# Fitting a minibinder to a Crp/Fnr family regulator

The surface this binder covers, on a Crp/Fnr family transcriptional regulator, runs along a largely hydrophobic helix and spreads onto a neighbouring helix, strands and loops. The binder has 66 residues and meets it with two helices.

Target sequence: METTQTRSLLTRDDPIWAAGDRIRVLARETVYHPGTPSTAMYLVDEGRVKLSYLHPSGKRITLALRGPGEVFGQMALVGEKRRRHHAEALEDSELVRVERDAFLLAARRRPEVFSELLGVFGLWVQEIEEIVEDLAFRDIQTRLSRQLLRLSDEYGVKTKHGILIGFKLTHRDLAEMIGSARENTTVVLNRFEREGILDKRRYQIVIKDVEGLKEKCQS

Starting binder: MSIEDIIILIKLYRRVRRAKRRFEELERRAENGEADEELIPEFIREIYDDLQYVLAELFKILKREE

The predicted pose of the binder on its target:
Amino acid sequence: METTQTRSLLTRDDPIWAAGDRIRVLARETVYHPGTPSTAMYLVDEGRVKLSYLHPSGKRITLALRGPGEVFGQMALVGEKRRRHHAEALEDSELVRVERDAFLLAARRRPEVFSELLGVFGLWVQEIEEIVEDLAFRDIQTRLSRQLLRLSDEYGVKTKHGILIGFKLTHRDLAEMIGSARENTTVVLNRFEREGILDKRRYQIVIKDVEGLKEKCQS
Amino acid sequence: MSIEDIIILIKLYRRVRRAKRRFEELERRAENGEADEELIPEFIREIYDDLQYVLAELFKILKREE
Repeated sequence: METTQTRSLLTRDDPIWAAGDRIRVLARETVYHPGTPSTAMYLVDEGRVKLSYLHPSGKRITLALRGPGEVFGQMALVGEKRRRHHAEALEDSELVRVERDAFLLAARRRPEVFSELLGVFGLWVQEIEEIVEDLAFRDIQTRLSRQLLRLSDEYGVKTKHGILIGFKLTHRDLAEMIGSARENTTVVLNRFEREGILDKRRYQIVIKDVEGLKEKCQS
Repeated sequence: MSIEDIIILIKLYRRVRRAKRRFEELERRAENGEADEELIPEFIREIYDDLQYVLAELFKILKREE
């Protein structure tokens, strides 16, 4: 059974992307900042992009990750004037960028595209709901446990040492995903490591005790 | 976290739940040909504006927890 995060509603094979510009973005480079003009939609062809709410204080919450075959920047299509969120590559990425007007012109020739776009907007609503639910009802240990399980389910690779989350994550990345300070997140991660629930290897996380992690999720 | 913060978080969660229900109804109506396609962008913007409000209010609580 597939999760919604492993399926794109506008596939990379769709001809709409042929009208786009191919863009390479290095790891940790910005694709767009809050406040810049919202003029284009993007497909991730390779790599991974993090979408974040960035508060003027410098604090941020990760709203979503987008991997190969997934899209972002969709608010340009519905009249957003300026970007509200930060888009940053987590690893070297290749993107396809389609200007708003070009996208809408192509979409007018294909009414089914609007139905597919609704799925993209719906995924975003679901992702925000999950963040707020976690913050309203769960403590930091539970939120971290739940986030690690989600990453394991979506990106995990079974190895003889446990389930390897298949890309690099810093403690700051995880803190932003669960809405907590980096220091507090590090304390919980170190506790989990001492308890044998996970290991940290070269900026990747290996889940060694999935059942122990699931028990942390019950609060 | 204070009782006031918990009450606010619950209100924000209810607001997101309402936004999600509105979006699901829009999806259902669009699939059935019952939605006015010219109004869909405005409905989406209203829902996203509501979500942006929730994120901004959430940060006030997170800022106080530091």

All structures and effects here are computed, with nothing measured in a lab. Each mutant is made from and compared with the reference, the best design so far. Residues belong to the binder unless marked as the target's.

## The long target helix and its neighbours

I10 grazes target F137, Y13 lies against target V132, E133 and F137, and K20 touches target V125, hydrogen-bonds to target Q126 and forms a salt bridge with target E129. What is the expected outcome of I10T+Y13Q+K20M?

Probably greatly diminished binding. The binder cannot be placed reliably, so its new contacts are unknown. Losing an aromatic ring and a complementary charge together may be too costly.

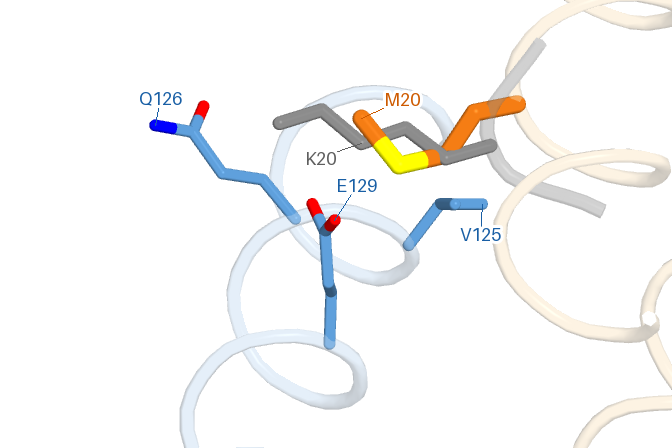
K20M beside target V125, Q126 and E129, with the old side chain gray, the new one orange and target residues blue. These views use one predicted model apiece and draw its polar contacts as dashes; a bond that most other predictions lack is treated as absent in the text.

While K20 pairs with target E129, L55 rests on target Y53 and L63. Does K20I+L55K damage the interface?

Yes, predicted binding suffers. The binder sits differently, and neither new residue keeps a stable contact. Removing a salt bridge and putting charge on a hydrophobic patch could both contribute.

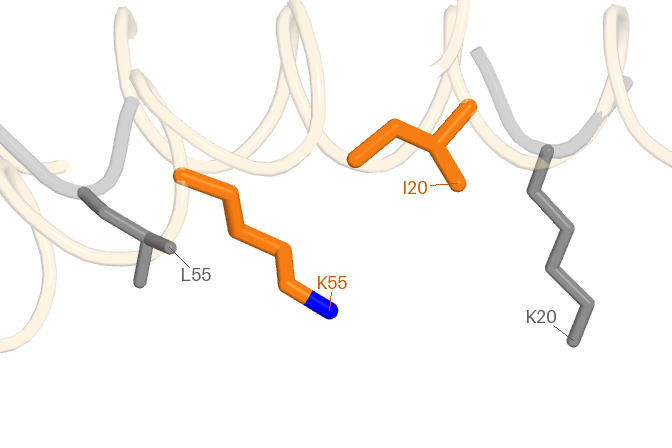
K20I+L55K, with the reference binder laid onto the new pose.

L9 meets target A136, P41 meets target V78, and L55 covers target Y53 and L63. Does L9F+P41A+L55A weaken or strengthen binding?

It weakens predicted binding sharply, leaving no trustworthy arrangement to inspect. Phenylalanine may crowd its site, or alanine may leave a hollow at position 55.

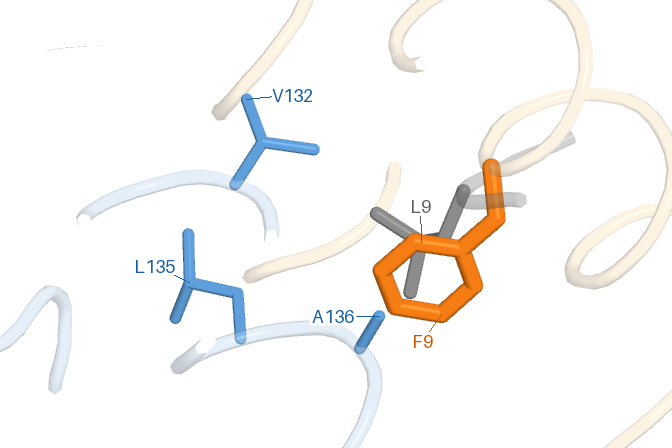
L9F beside target V132, L135 and A136.

## The edges of the interface

Y13 spans target V132, E133 and F137, whereas A56 only brushes target Y53. Does Y13E+A56Y make the binder stick better?

No, predicted binding stays roughly where it was, and the starting design remains the reference. E13 keeps only target F137, and R17 loses its salt bridge to target E129. Y56 reaches target H55 and P56, with a backbone hydrogen bond to the histidine. A gain there may offset a loss around position 13.

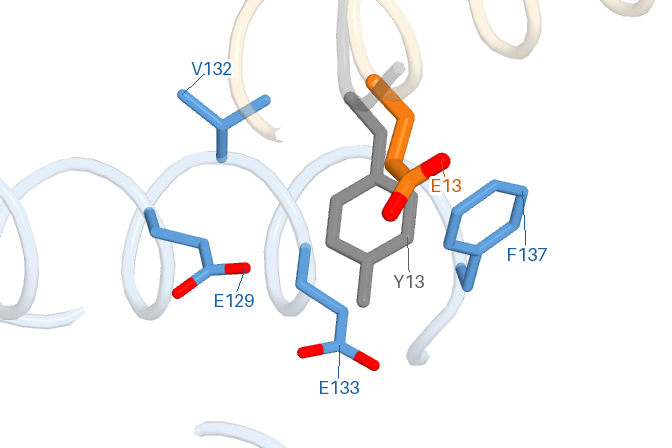
Y13E beside target E129, V132, E133 and F137.

L12 and I40 lightly touch target V132 and L118, respectively, and P41 sits on target V78. What is the impact of L12T+I40V+P41M?

Predicted binding strength decreases. T12 settles against target V132, and V40, M41 and E37 reach target F114. However, Y48 switches hydrogen-bond partners and leaves target F121, while Q52 leaves target Y53. The new contacts may come at the expense of the central fit.

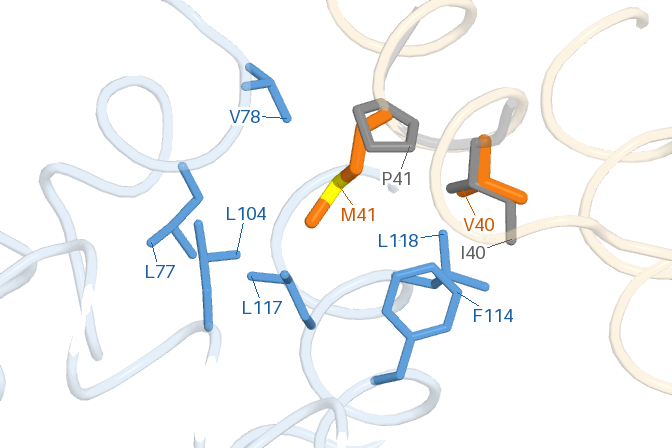
P41M and I40V among target L77, V78, L104, F114, L117 and L118.

A30 and A56 scarcely reach target L118 and Y53, respectively. Is A30F+A56Y predicted to bind more strongly?

Yes, it appears to, and this mutant becomes the reference. F30 covers target F114, S115 and L118, while Y56 lies against target H55 and P56. The rings plausibly bury surface that alanine is too short to cover, though neither replacement is tested alone.

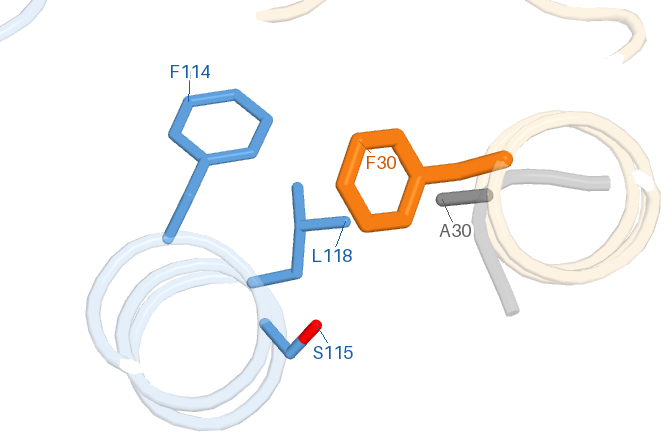
A30F beside target F114, S115 and L118.

L12 makes only glancing contact with target V132. What should we expect from L12A?

Probably diminished binding in the model. A12 still skims that valine, but L58 loses contact with target L135. The leucine may support neighbouring side chains, a reminder that a residue can matter with little direct contact.

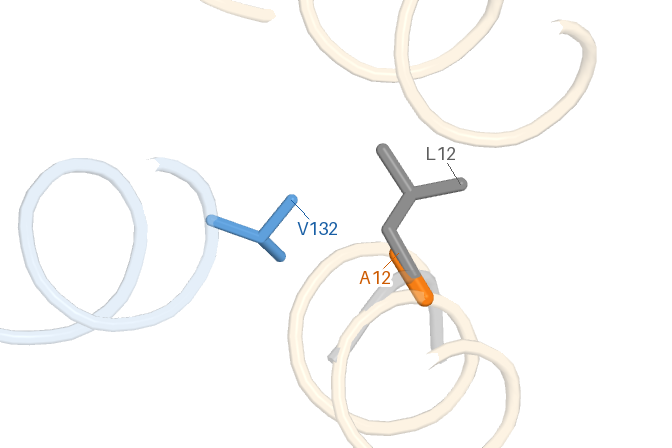
L12A beside target V132.

## The target strands and the adjoining helix

In the reference, F59 leans on target H55 and K59. Does F59I damage the interface?

No, it is predicted to benefit binding and is carried forward. I59 keeps those partners and adds target Y53 and I61, while K20 regains its hydrogen bond to target Q126. A smaller, branched side chain seems to fit these strands better than a broad ring.

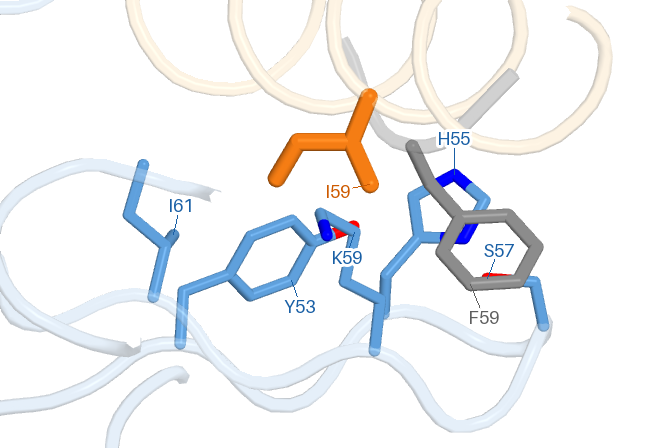
F59I among target Y53, H55, S57, K59 and I61.

K20 bonds with target Q126 and E129, and V54 touches target V132. Does K20E+V54A weaken or strengthen binding?

It weakens predicted binding. E20 still lies along target V125 and E129, but now brings negative charge close to negative charge. A54 has no lasting contact, and L55 shifts from target L63 to target V132. Repulsion is a likely cause, although lost hydrophobic contact may share the blame.

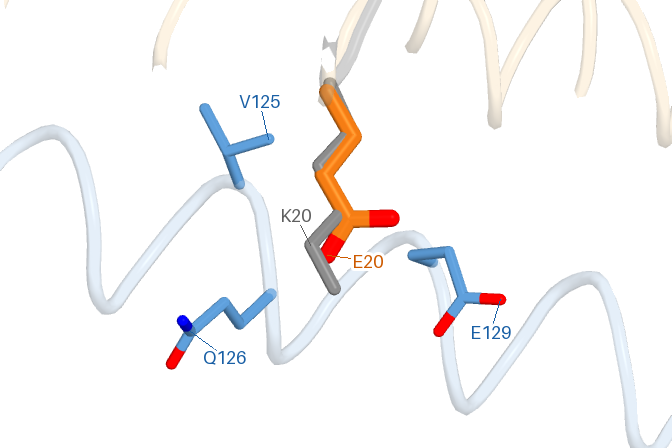
K20E beside target V125, Q126 and E129.

I10 now rests against target F137, and L62 against target L135. Does I10V+L62F make the binder stick better?

No, it makes predicted binding worse. The shorter V10 loses its hold, while F62 simply keeps target L135. The mutant seems to give up hydrophobic contact without any return on the added bulk.

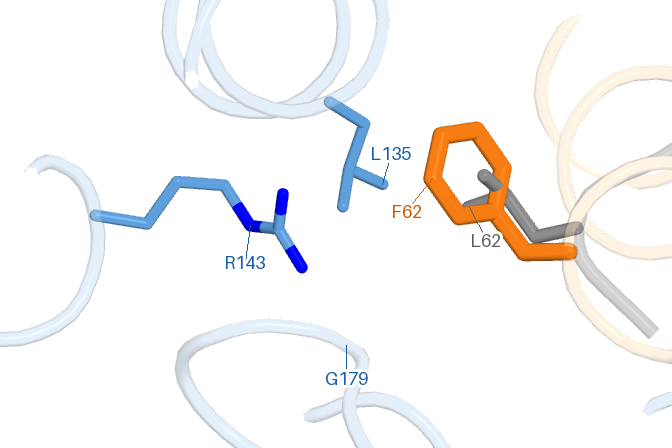
L62F near target L135, R143 and G179.

Y13 contacts target V132, E133 and F137, and L58 contacts target V132 and L135. How does Y13F+L58R affect binding strength?

Predicted strength falls steeply. Both positions lose target V132, although R58 hydrogen-bonds to the backbone of target L135. Burying arginine's charge may cost more than that bond repays, and the missing tyrosine hydroxyl could also matter.

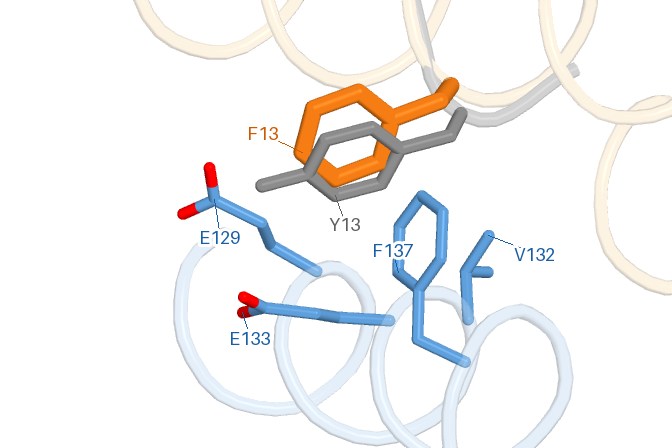
Y13F beside target E129, V132, E133 and F137.

## The central patch and its flanks

P41 touches target V78, Y48 lies against target M75 and W124, and I59 covers target Y53, H55, K59 and I61. Is P41A+Y48S+I59A predicted to bind more strongly?

Yes, it appears to, and all three replacements enter the reference. A41 keeps its partner, and A59 gives up only target I61. S48 retains the tyrosine's partners and hydrogen-bonds to target R84. Elsewhere, I44 gains target M75 and L51 gains target W124, though K20 loses its bond to target Q126. Smaller side chains may let the helix settle more snugly, but the credit cannot be divided.

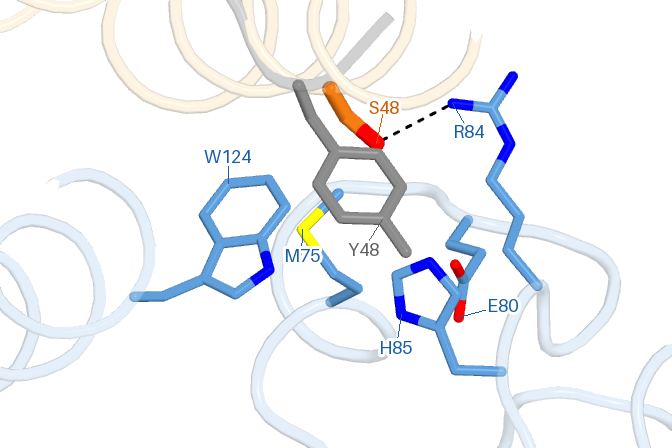
Y48S among target M75, E80, R84, H85 and W124.

Y13 meets target V132, E133 and F137, V16 meets target E129 and V132, and K60 grazes target H55. What is the expected outcome of Y13L+V16L+K60T?

Probably weaker binding in the model. L16 adds target I128 and T60 hydrogen-bonds to target H55, but L13 trades target F137 for target E129. S48 also loses target W124. These losses may outweigh the additions.

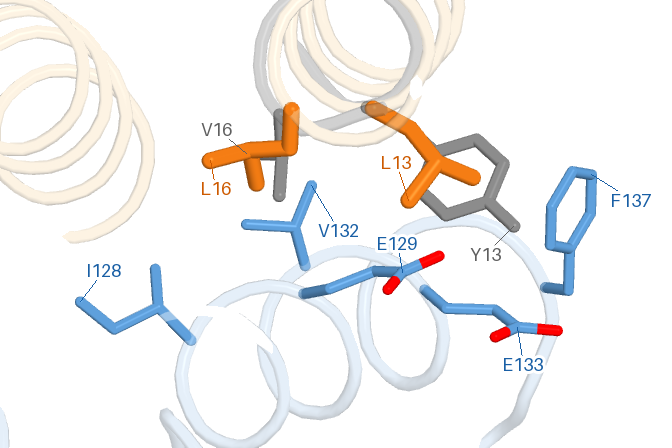
Y13L and V16L beside target I128, E129, V132, E133 and F137.

I40 only skims target F114 and L118. Does I40F damage the interface?

No, predicted binding holds, and the reference stays unchanged. F40 nestles against target V78, L118 and F121, while F30 loses target S115. The contacts do not explain why the extra packing brings no gain.

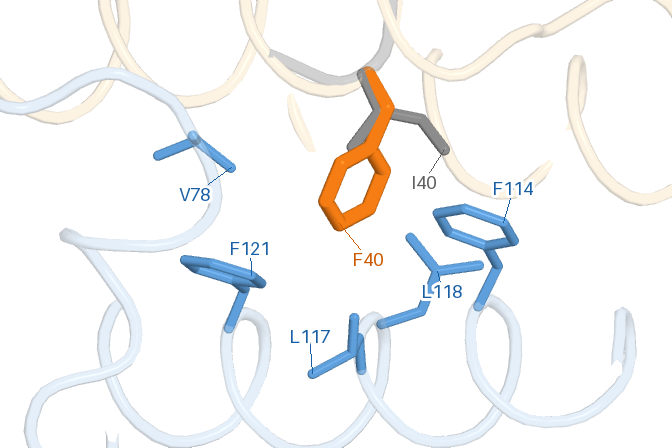
I40F among target V78, F114, L117, L118 and F121.

I44 contacts target M75, V78 and F121, D49 forms a salt bridge with target R84, and L51 lies against target W124, V125 and I128. Does I44L+D49H+L51D weaken or strengthen binding?

It weakens predicted binding. L44 loses target M75, H49 hardly reaches target R84, and D51 exchanges its hydrophobic contacts for a hydrogen bond to target W124. A broken charge pair and a carboxylate in nonpolar surroundings are both plausible costs.

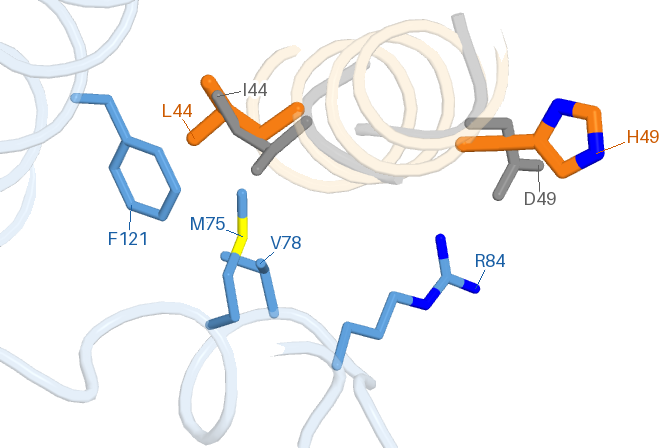
I44L and D49H beside target M75, V78, R84 and F121.

## The whole interface

The best design carries A30F+P41A+Y48S+A56Y+F59A and is predicted to bind far better than the start.

Its sequence: MSIEDIIILIKLYRRVRRAKRRFEELERRFENGEADEELIAEFIREISDDLQYVLYELAKILKREE

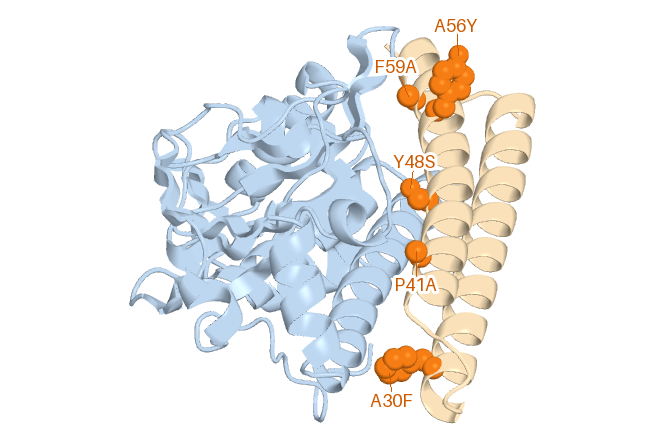
The final complex, with the target pale blue, the binder pale orange and side chains that differ from the start as orange spheres.

The predictions favor a hydrophobic face built from I44, L51, L55, L58 and L62, with L9, I10, Y13 and F23 along the long target helix and L12 in support. They favor aromatic rings at positions 30 and 56 together, and small side chains at 41, 48 and 59 in combination, with serine at 48 supplying hydrogen bonds. Charges are best kept complementary: R17 and K20 opposite target E129, and D49 opposite target R84.

The same predictions argue against negative charge at position 20, charges at 51, 55 or 58, a return to phenylalanine at 59, and trimming L12 to alanine. Only the last two rest on single replacements; the others are inferred from mutants that change several positions at once.